# Fitting a nanobody to an ABM domain-containing protein

The surface this nanobody covered on its target, an ABM domain-containing protein, took in parts of two helices, a loop leading into a strand, and the nearby N-terminus.

Target sequence: MILEVAVLDVIAGRTPQFEINFNMAKKLISSIEGFADLQLQRCLEQPNRYILLVNWDTLESHTTGFRQSAVYQEWKKLLHEFYNPFPVVQHYELINEA

Starting nanobody: QVQLQESGGGLVQAGGSLRLSCAASGISVSIYNAAWYRQTPGKQRERIAIIYLSGNTYYVDSVKGRFTISRDDAKNTMYLQMNSLIPEDTAVYYCNLIGYAYGRLGDFWGRGTQVTVSS

Predicted starting complex, target first:
């Protein structure tokens, strides 16, 4: 299980439409083999900022399976117009939990 | 028009088995991932099993080892074999076809079938 993390900075005034489009986009990514689950959380201190957390079975499920799919092109069409700046995406493995 | 129709639900005693079927018309199951969801009153619908185009399957922990998803492309039908049923399996079960084909997302649902597991 690998955690994808992206901090999303959404253009001011566009957050309602971003959230509507995200409801569609989550169905796209959920159709990819190796997808486990996701959360989209909104930052309380900066209302145009979100964190996207996605659990994948393997790193390759995200980087090859999703990112090289035709589904990813539709993901971009739904979401990329809202980002300023574009997010840095990083992957984490679990080291400890309580 | 696209229709998914579940069948095989009903009342069953704990420890028993059911086989759900989902027949598709107006769409081919062979080009989509096939999934089963369930919903209990007051909760959100949860995906409990999926079979991908690759043939690989995934199950949530609560049904793993007891439920088996399959599909028959020639009959345009998908199935859920449910064994060792427990009262917690009581829910409305929905079939779902989801995936990207013909340049767009397909996301198709059946109307649901009730499964009730009595003690």
């Amino acid at each position: 299980m690998i955690l994808e993390v992206a901090v999303l900075d959404v253009i001011a005034g566009r957050t309602p439409q971003f959230e509507i489009n995200f409801n569609m986009a989550k169905k796209l990514i959920s159709s990819i083999e190796g997808f486990a689950d996701l959360q989209l959380q909104r930052c309380l201190e900066q209302p145009n900022r979100y964190i996207l957390l996605v659990n994948w079975d393997t790193l390759e499920s995200h980087t090859t399976g999703f990112r090289q799919s035709a589904v990813y092109q539709e993901w971009k069409k739904l979401l990329h117009e809202f980002y300023n700046p574009f997010p840095v995406v990083q992957h984490y493995e679990l080291i400890n939990e309580a | 028009q696209v229709q998914l129709q579940e069948s095989g639900g009903g009342l069953v005693q704990a420890g028993g088995s059911l086989r759900l079927s989902c027949a598709a018309s107006g769409i081919s199951v062979s080009i989509y991932n096939a999934a089963w969801y369930r919903q209990t009153p007051g909760k959100q619908r949860e995906r409990i099993a999926i079979i991908y185009l690759s043939g690989n399957t995934y199950y949530v922990d609560s049904v793993k080892g007891r439920f088996t998803i399959s599909r028959d492309d020639a009959k345009n039908t998908m199935y859920l074999q449910m064994n060792s049923l427990i009262p917690e399996d009581t829910a409305v079960y929905y079939c779902n076809l989801i995936g990207y084909a013909y340049g767009r997302l397909g996301d198709f649902w059946g109307r649901g079938t009730q499964v009730t597991v009595s003690s």

On the target, one helix supplied Lys27, Leu28, Ser30 and Ser31, and the other supplied Ala70, Val71 and Glu74. The loop ran from Ile32 to Phe35, just before Ala36. All structures and binding effects described here were computed rather than measured. Each round mutated the best design up to that point, called the reference.

## CDR1 and the CDR3 contacts with the helices

Round 1 was Val29Leu in CDR1, and predicted binding improved over the starting nanobody. The starting design could not be placed reliably on the target, whereas this one could. Leu29 itself made no consistent contact, so any benefit was probably indirect, perhaps through the shape of CDR1. This design became the reference.

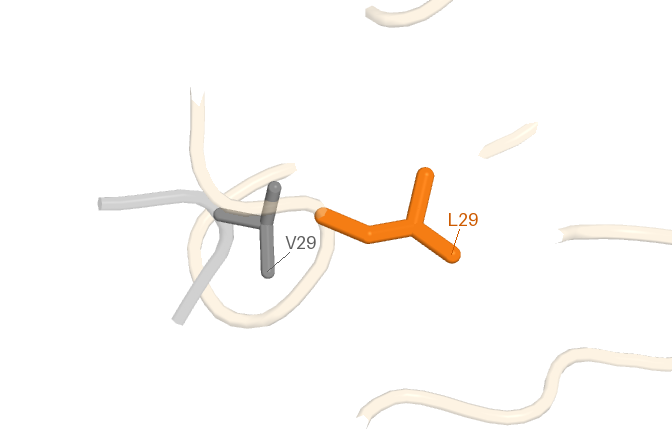
Val29Leu, with the old side chain in gray and the new one in orange; target residues, blue in the close-ups, were too distant to draw here. The close-ups each come from a single predicted structure, whose polar contacts are dashed; the text follows the consensus of the predictions, so the two can differ.

Round 2 modelled Tyr100Met in CDR3, which appeared to impair binding severely. Tyr100 had rested against target Leu28, Val71 and Glu74, bridging the helices, and had hydrogen-bonded to Glu74. The methionine variant had no dependable placement. A flexible chain was probably a poor substitute for a broad, rigid ring.

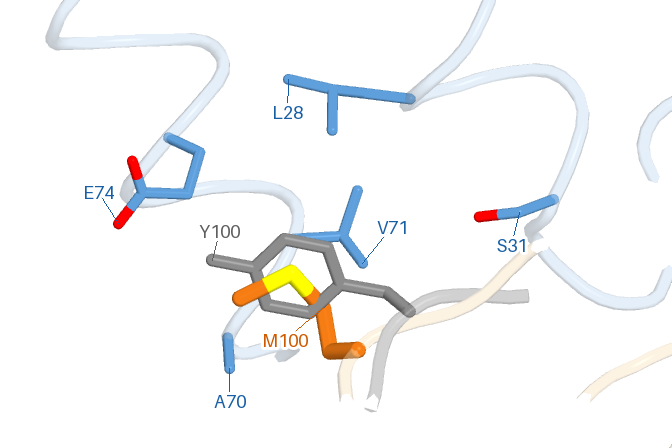
Tyr100Met beside target Leu28, Ser31, Ala70, Val71 and Glu74.

In round 3, grafting Leu105Ser onto the reference greatly loosened its predicted grip. This CDR3 leucine had lain against target Lys27 and Leu28, and with serine the binding mode became uncertain. Lysine has a long hydrocarbon stem, so this patch was greasier than its charge suggested, and a small polar residue probably covered it poorly.

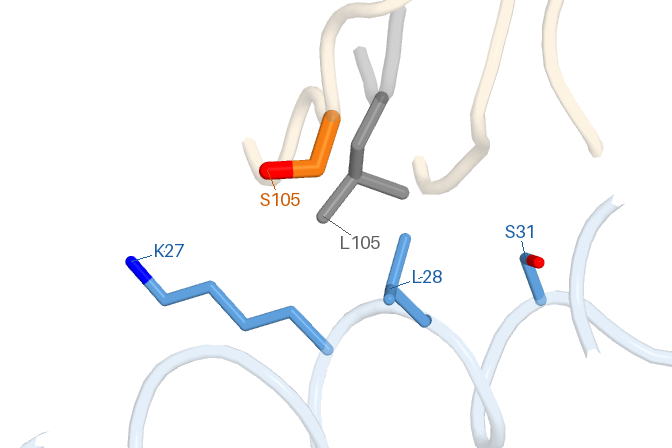
Leu105Ser beside target Lys27, Leu28 and Ser31.

## Around target Glu33 and the adjoining helices

Carrying Asn33Thr in CDR1 and Ser54Asp in CDR2, the round 4 nanobody was predicted to bind far worse than the reference. Binder Asn33 had hydrogen-bonded to the backbone of target Ser31, and binder Ser54 to target Glu33. No reliable complex emerged. Threonine may have lacked the reach, and aspartate may have repelled the glutamate, but their effects could not be separated.

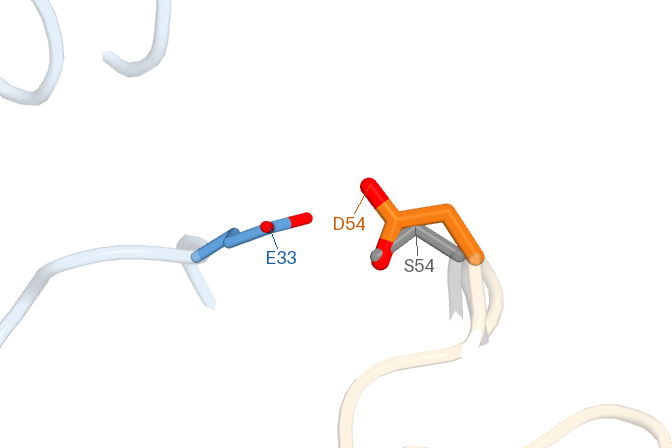
Ser54Asp near target Glu33, with the variant overlaid on the reference pose.

Round 5 looked at Leu105Tyr, and the prediction was reduced binding. Leucine had fitted against target Lys27 and Leu28, while the tyrosine variant could not be positioned with confidence. The penalty was milder than with serine, which suggested that a bulky ring replaced leucine's nonpolar surface to some extent but fitted less well.

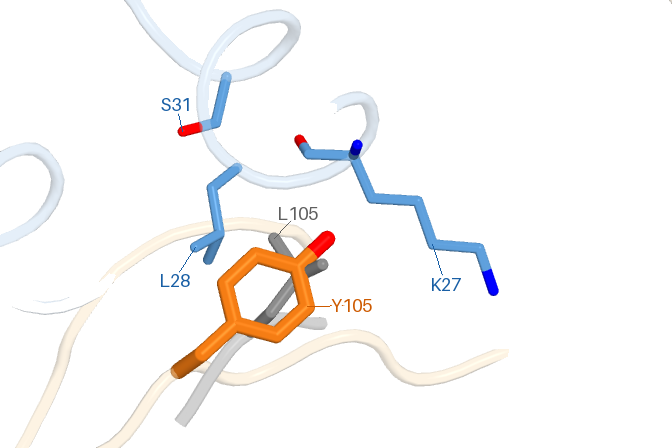
Leu105Tyr with target Lys27, Leu28 and Ser31.

Round 6 was Asn56Glu in CDR2, and computed binding deteriorated sharply. Like Ser54, binder Asn56 had hydrogen-bonded to target Glu33. The variant's orientation was unresolved, but the chemistry offered a likely reason for the loss: an amide able to donate a hydrogen bond had become an acid facing another acid.

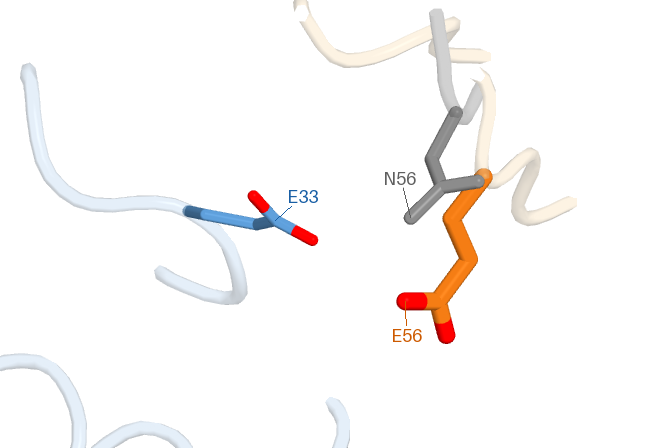
Asn56Glu next to target Glu33.

The mutation modelled in round 7 was Tyr100His, and it appeared to weaken binding greatly. Tyrosine's contacts with target Leu28, Val71 and Glu74 gave way to an uncertain arrangement. Histidine is aromatic, but its smaller, more polar ring probably made a poorer partner for leucine and valine.

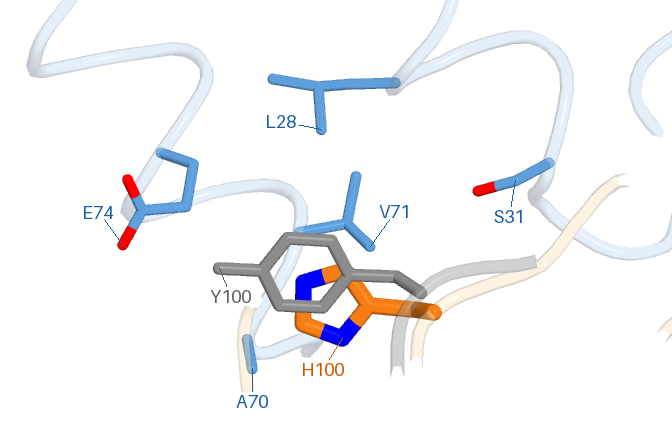
Tyr100His overlaid on the reference pose, with target Leu28, Ser31, Ala70, Val71 and Glu74.

## CDR2 along the target loop

In round 8, putting Tyr52Leu and Tyr58Ser into CDR2 left the predicted grip much weaker. Binder Tyr52 had leaned on target Glu33 and hydrogen-bonded to the Gly34 backbone, while binder Tyr58 had touched target Met1 and Asp57. Without these rings the nanobody found no convincing placement, although neither mutation could be blamed alone.

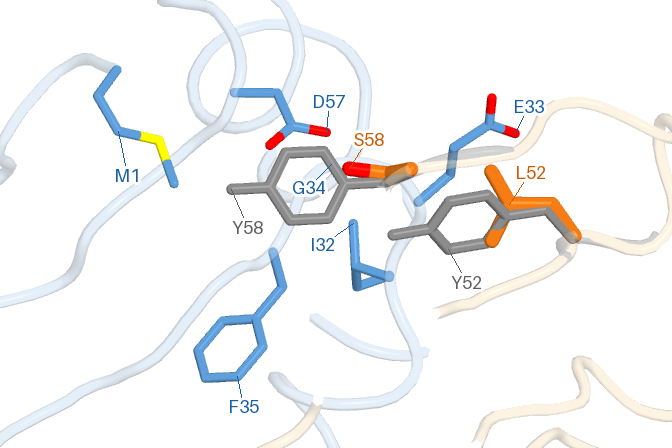
Tyr52Leu and Tyr58Ser overlaid on the reference pose, with target Met1, Ile32 to Phe35, and Asp57.

With only Tyr52Ile, the round 9 nanobody was expected to bind far worse than the reference. Its position was again uncertain, even with Tyr58 retained. Isoleucine offered neither a flat face for target Glu33 nor a hydroxyl for the Gly34 backbone, so hydrophobicity alone seemed insufficient here.

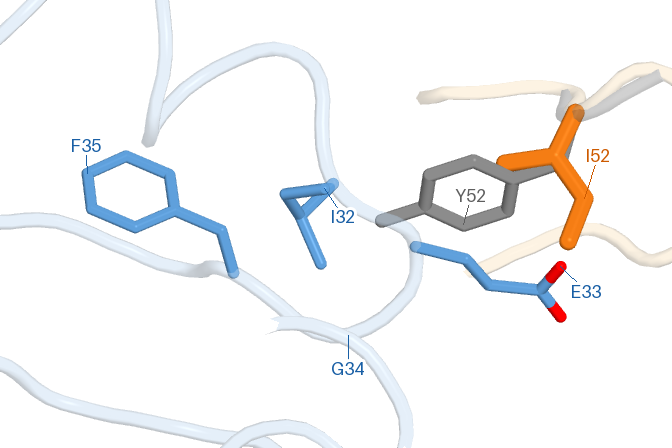
Tyr52Ile overlaid on the reference pose, with target Ile32, Glu33, Gly34 and Phe35.

Round 10 examined Tyr52Trp, and the prediction was greatly enhanced binding. Tryptophan gave up the hydrogen bond to target Gly34 but lay against Ile32 as well as Glu33. Its larger ring probably covered the loop better.

The surrounding interface also shifted. Binder Arg47, in the framework, gained a hydrogen bond to the backbone of target Ala36, and binder Tyr58 traded target Asp57 for Ala36. Binder Ile98 lost contact with target Ser30, as did binder Tyr100 with target Leu28. The new reference carried Leu29 and Trp52.

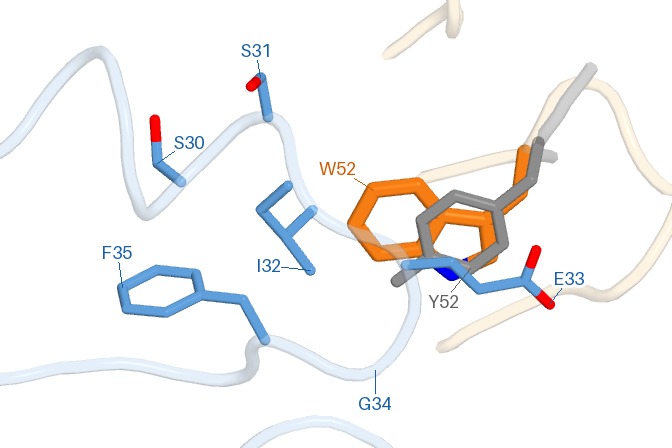
Tyr52Trp alongside target residues Ser30 through Phe35.

## CDR3, CDR1 and the helical face

Round 11 was Asp107Leu in CDR3, and predicted binding held steady. Aspartate's salt bridge to target Lys27 was replaced by leucine packing against the same lysine, and binder Tyr100 regained target Leu28. Exposed salt bridges often contribute little because water competes for both charges, so this may have been an even trade. The reference kept Asp107.

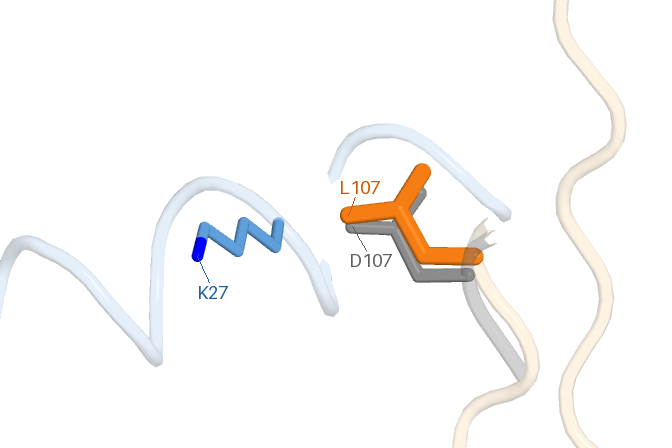
Asp107Leu beside target Lys27.

Round 12 modelled Tyr100Arg, which appeared to impair binding. In this reference, tyrosine sat against target Ala70, Val71 and Glu74. Arginine retained Val71 and formed a salt bridge with Glu74, but lost Ala70. Pairing the charges apparently did not make up for the ring's packing, and tyrosine stayed.

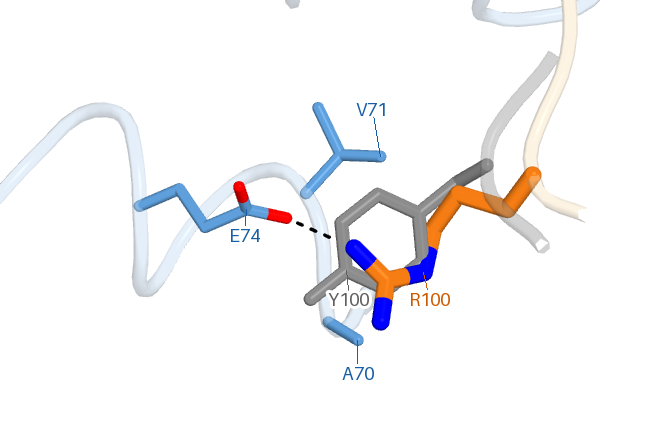
Tyr100Arg facing target Ala70, Val71 and Glu74.

In round 13, adding Ile31Ser in CDR1 and Gly99Arg in CDR3 improved the predicted grip. Binder position 31 had no persistent target contact before or after. Gly99 had only grazed target Ser31, and Arg99 found no steady partner. Elsewhere, binder Tyr100 recovered target Leu28, while binder Asp107 lost its salt bridge to target Lys27.

These contacts did not clearly explain the gain, and neither mutation was tested alone. Both joined the reference.

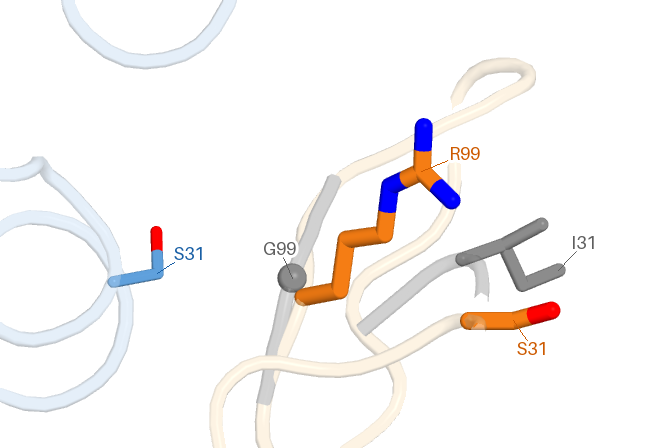
The binder mutations Gly99Arg and Ile31Ser, with target Ser31.

Carrying Tyr100Phe, the round 14 nanobody was predicted to bind much like the reference. Phenylalanine met target Leu28, Ala70, Val71 and Glu74 just as tyrosine did. The early hydrogen bond to Glu74 was already absent from this reference, so the ring seemed to matter more than the hydroxyl. Tyr100 was retained.

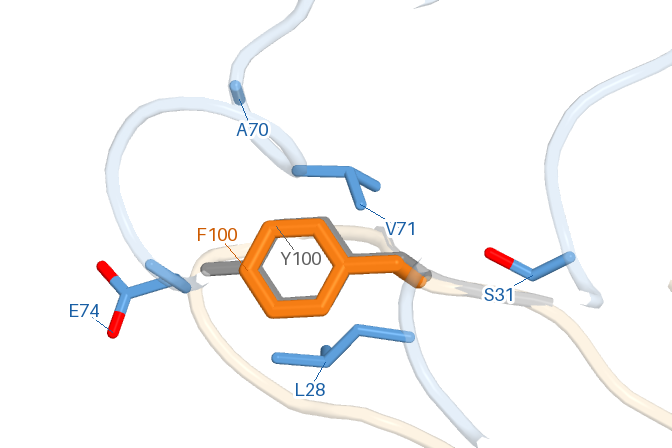
Tyr100Phe among target Leu28, Ser31, Ala70, Val71 and Glu74.

Round 15 paired Ile98Met with Leu105Phe in CDR3, and the prediction was weaker binding. Met98 kept isoleucine's contact with target Ser31 and added Ser30. Phe105 touched target Lys27 and Leu28 as leucine had, and binder Asp107 regained its salt bridge to Lys27. The contacts therefore did not account for the decline. Methionine's flexibility or phenylalanine's bulk may have carried a cost, and neither was kept.

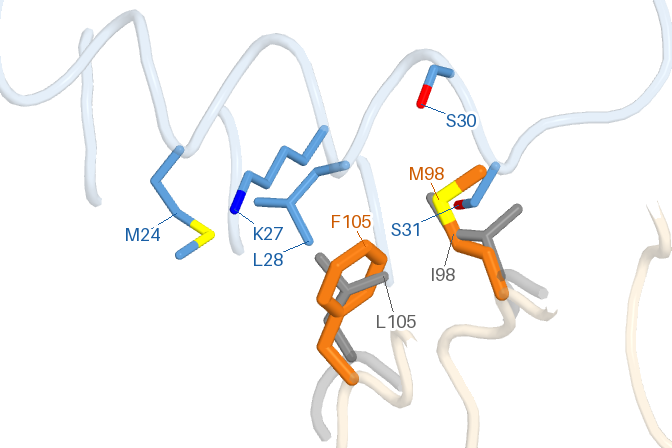
Leu105Phe and Ile98Met with target Met24, Lys27, Leu28, Ser30 and Ser31.

## CDR2 where helix meets loop

Round 16 was the reversion Trp52Tyr, and computed binding fell steeply. Tryptophan had by then spanned target Ser31, Ile32 and Glu33, whereas tyrosine reached only Glu33. This mirrored round 10 in a different background and supported the idea that the indole's breadth mattered.

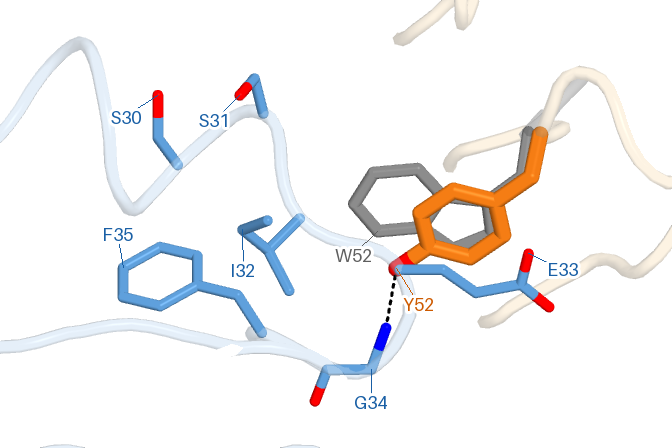
Trp52Tyr alongside target residues Ser30 through Phe35.

The mutation modelled in round 17 was Ser54Ile, and it appeared to damage binding badly. Isoleucine still touched target Glu33 but could not supply serine's hydrogen bond. Covering a carboxylate with hydrocarbon while removing its partner was probably costly, and the return of the salt bridge from binder Asp107 to target Lys27 did not compensate.

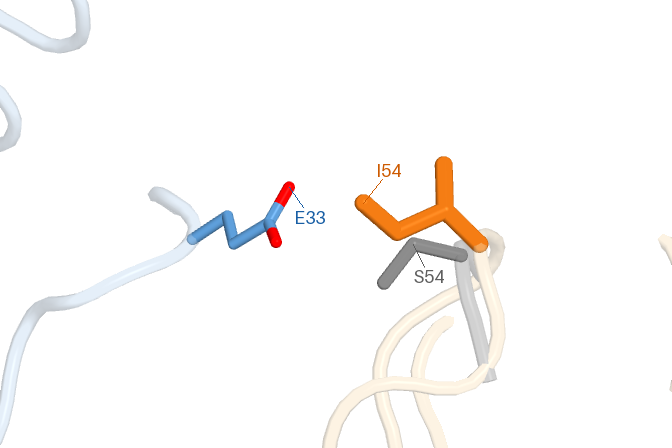
Ser54Ile next to target Glu33.

## The whole interface

The best design was the one from round 13, with Val29Leu, Ile31Ser, Tyr52Trp and Gly99Arg. It was predicted to bind far better than the starting nanobody, through a confidently modelled interface.

Final nanobody: QVQLQESGGGLVQAGGSLRLSCAASGISLSSYNAAWYRQTPGKQRERIAIIWLSGNTYYVDSVKGRFTISRDDAKNTMYLQMNSLIPEDTAVYYCNLIRYAYGRLGDFWGRGTQVTVSS

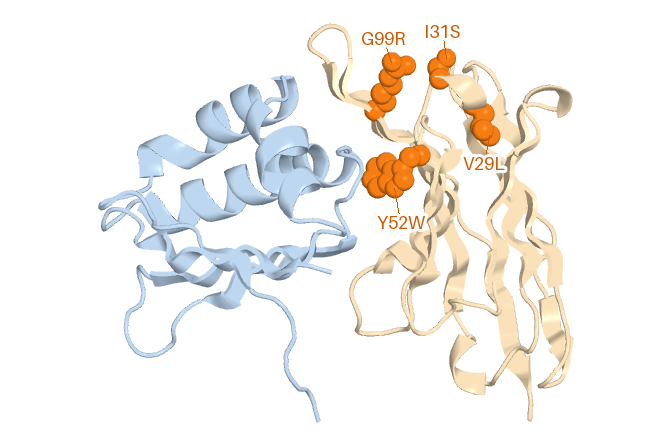
The final complex, with the target in pale blue, the nanobody in pale orange and the side chains changed from the start as orange spheres.

The predictions favored aromatic anchors at binder positions 52 and 100. Over the target loop, tryptophan at 52 was much better than tyrosine, and isoleucine much worse. Across the helices, position 100 accepted tyrosine or phenylalanine, while methionine, histidine and arginine fell short. At 105, leucine suited target Lys27 and Leu28 better than serine or tyrosine did.

Around target Glu33, the models favored small, neutral hydrogen-bond donors, namely binder Ser54 and Asn56. Further support came from binder Asn33 and Arg47 bonding to the target backbone, Tyr58 lying against target Met1 and Ala36, and Ile98 against target Ser31, although none of these was mutated alone. Binder Leu29 and the Ser31 and Arg99 pair were favored despite lacking steady contacts.

The changes to avoid, by these predictions, were an acid or a greasy side chain in place of the donors to target Glu33, a smaller ring or none at either anchor, and giving up ring packing for a salt bridge.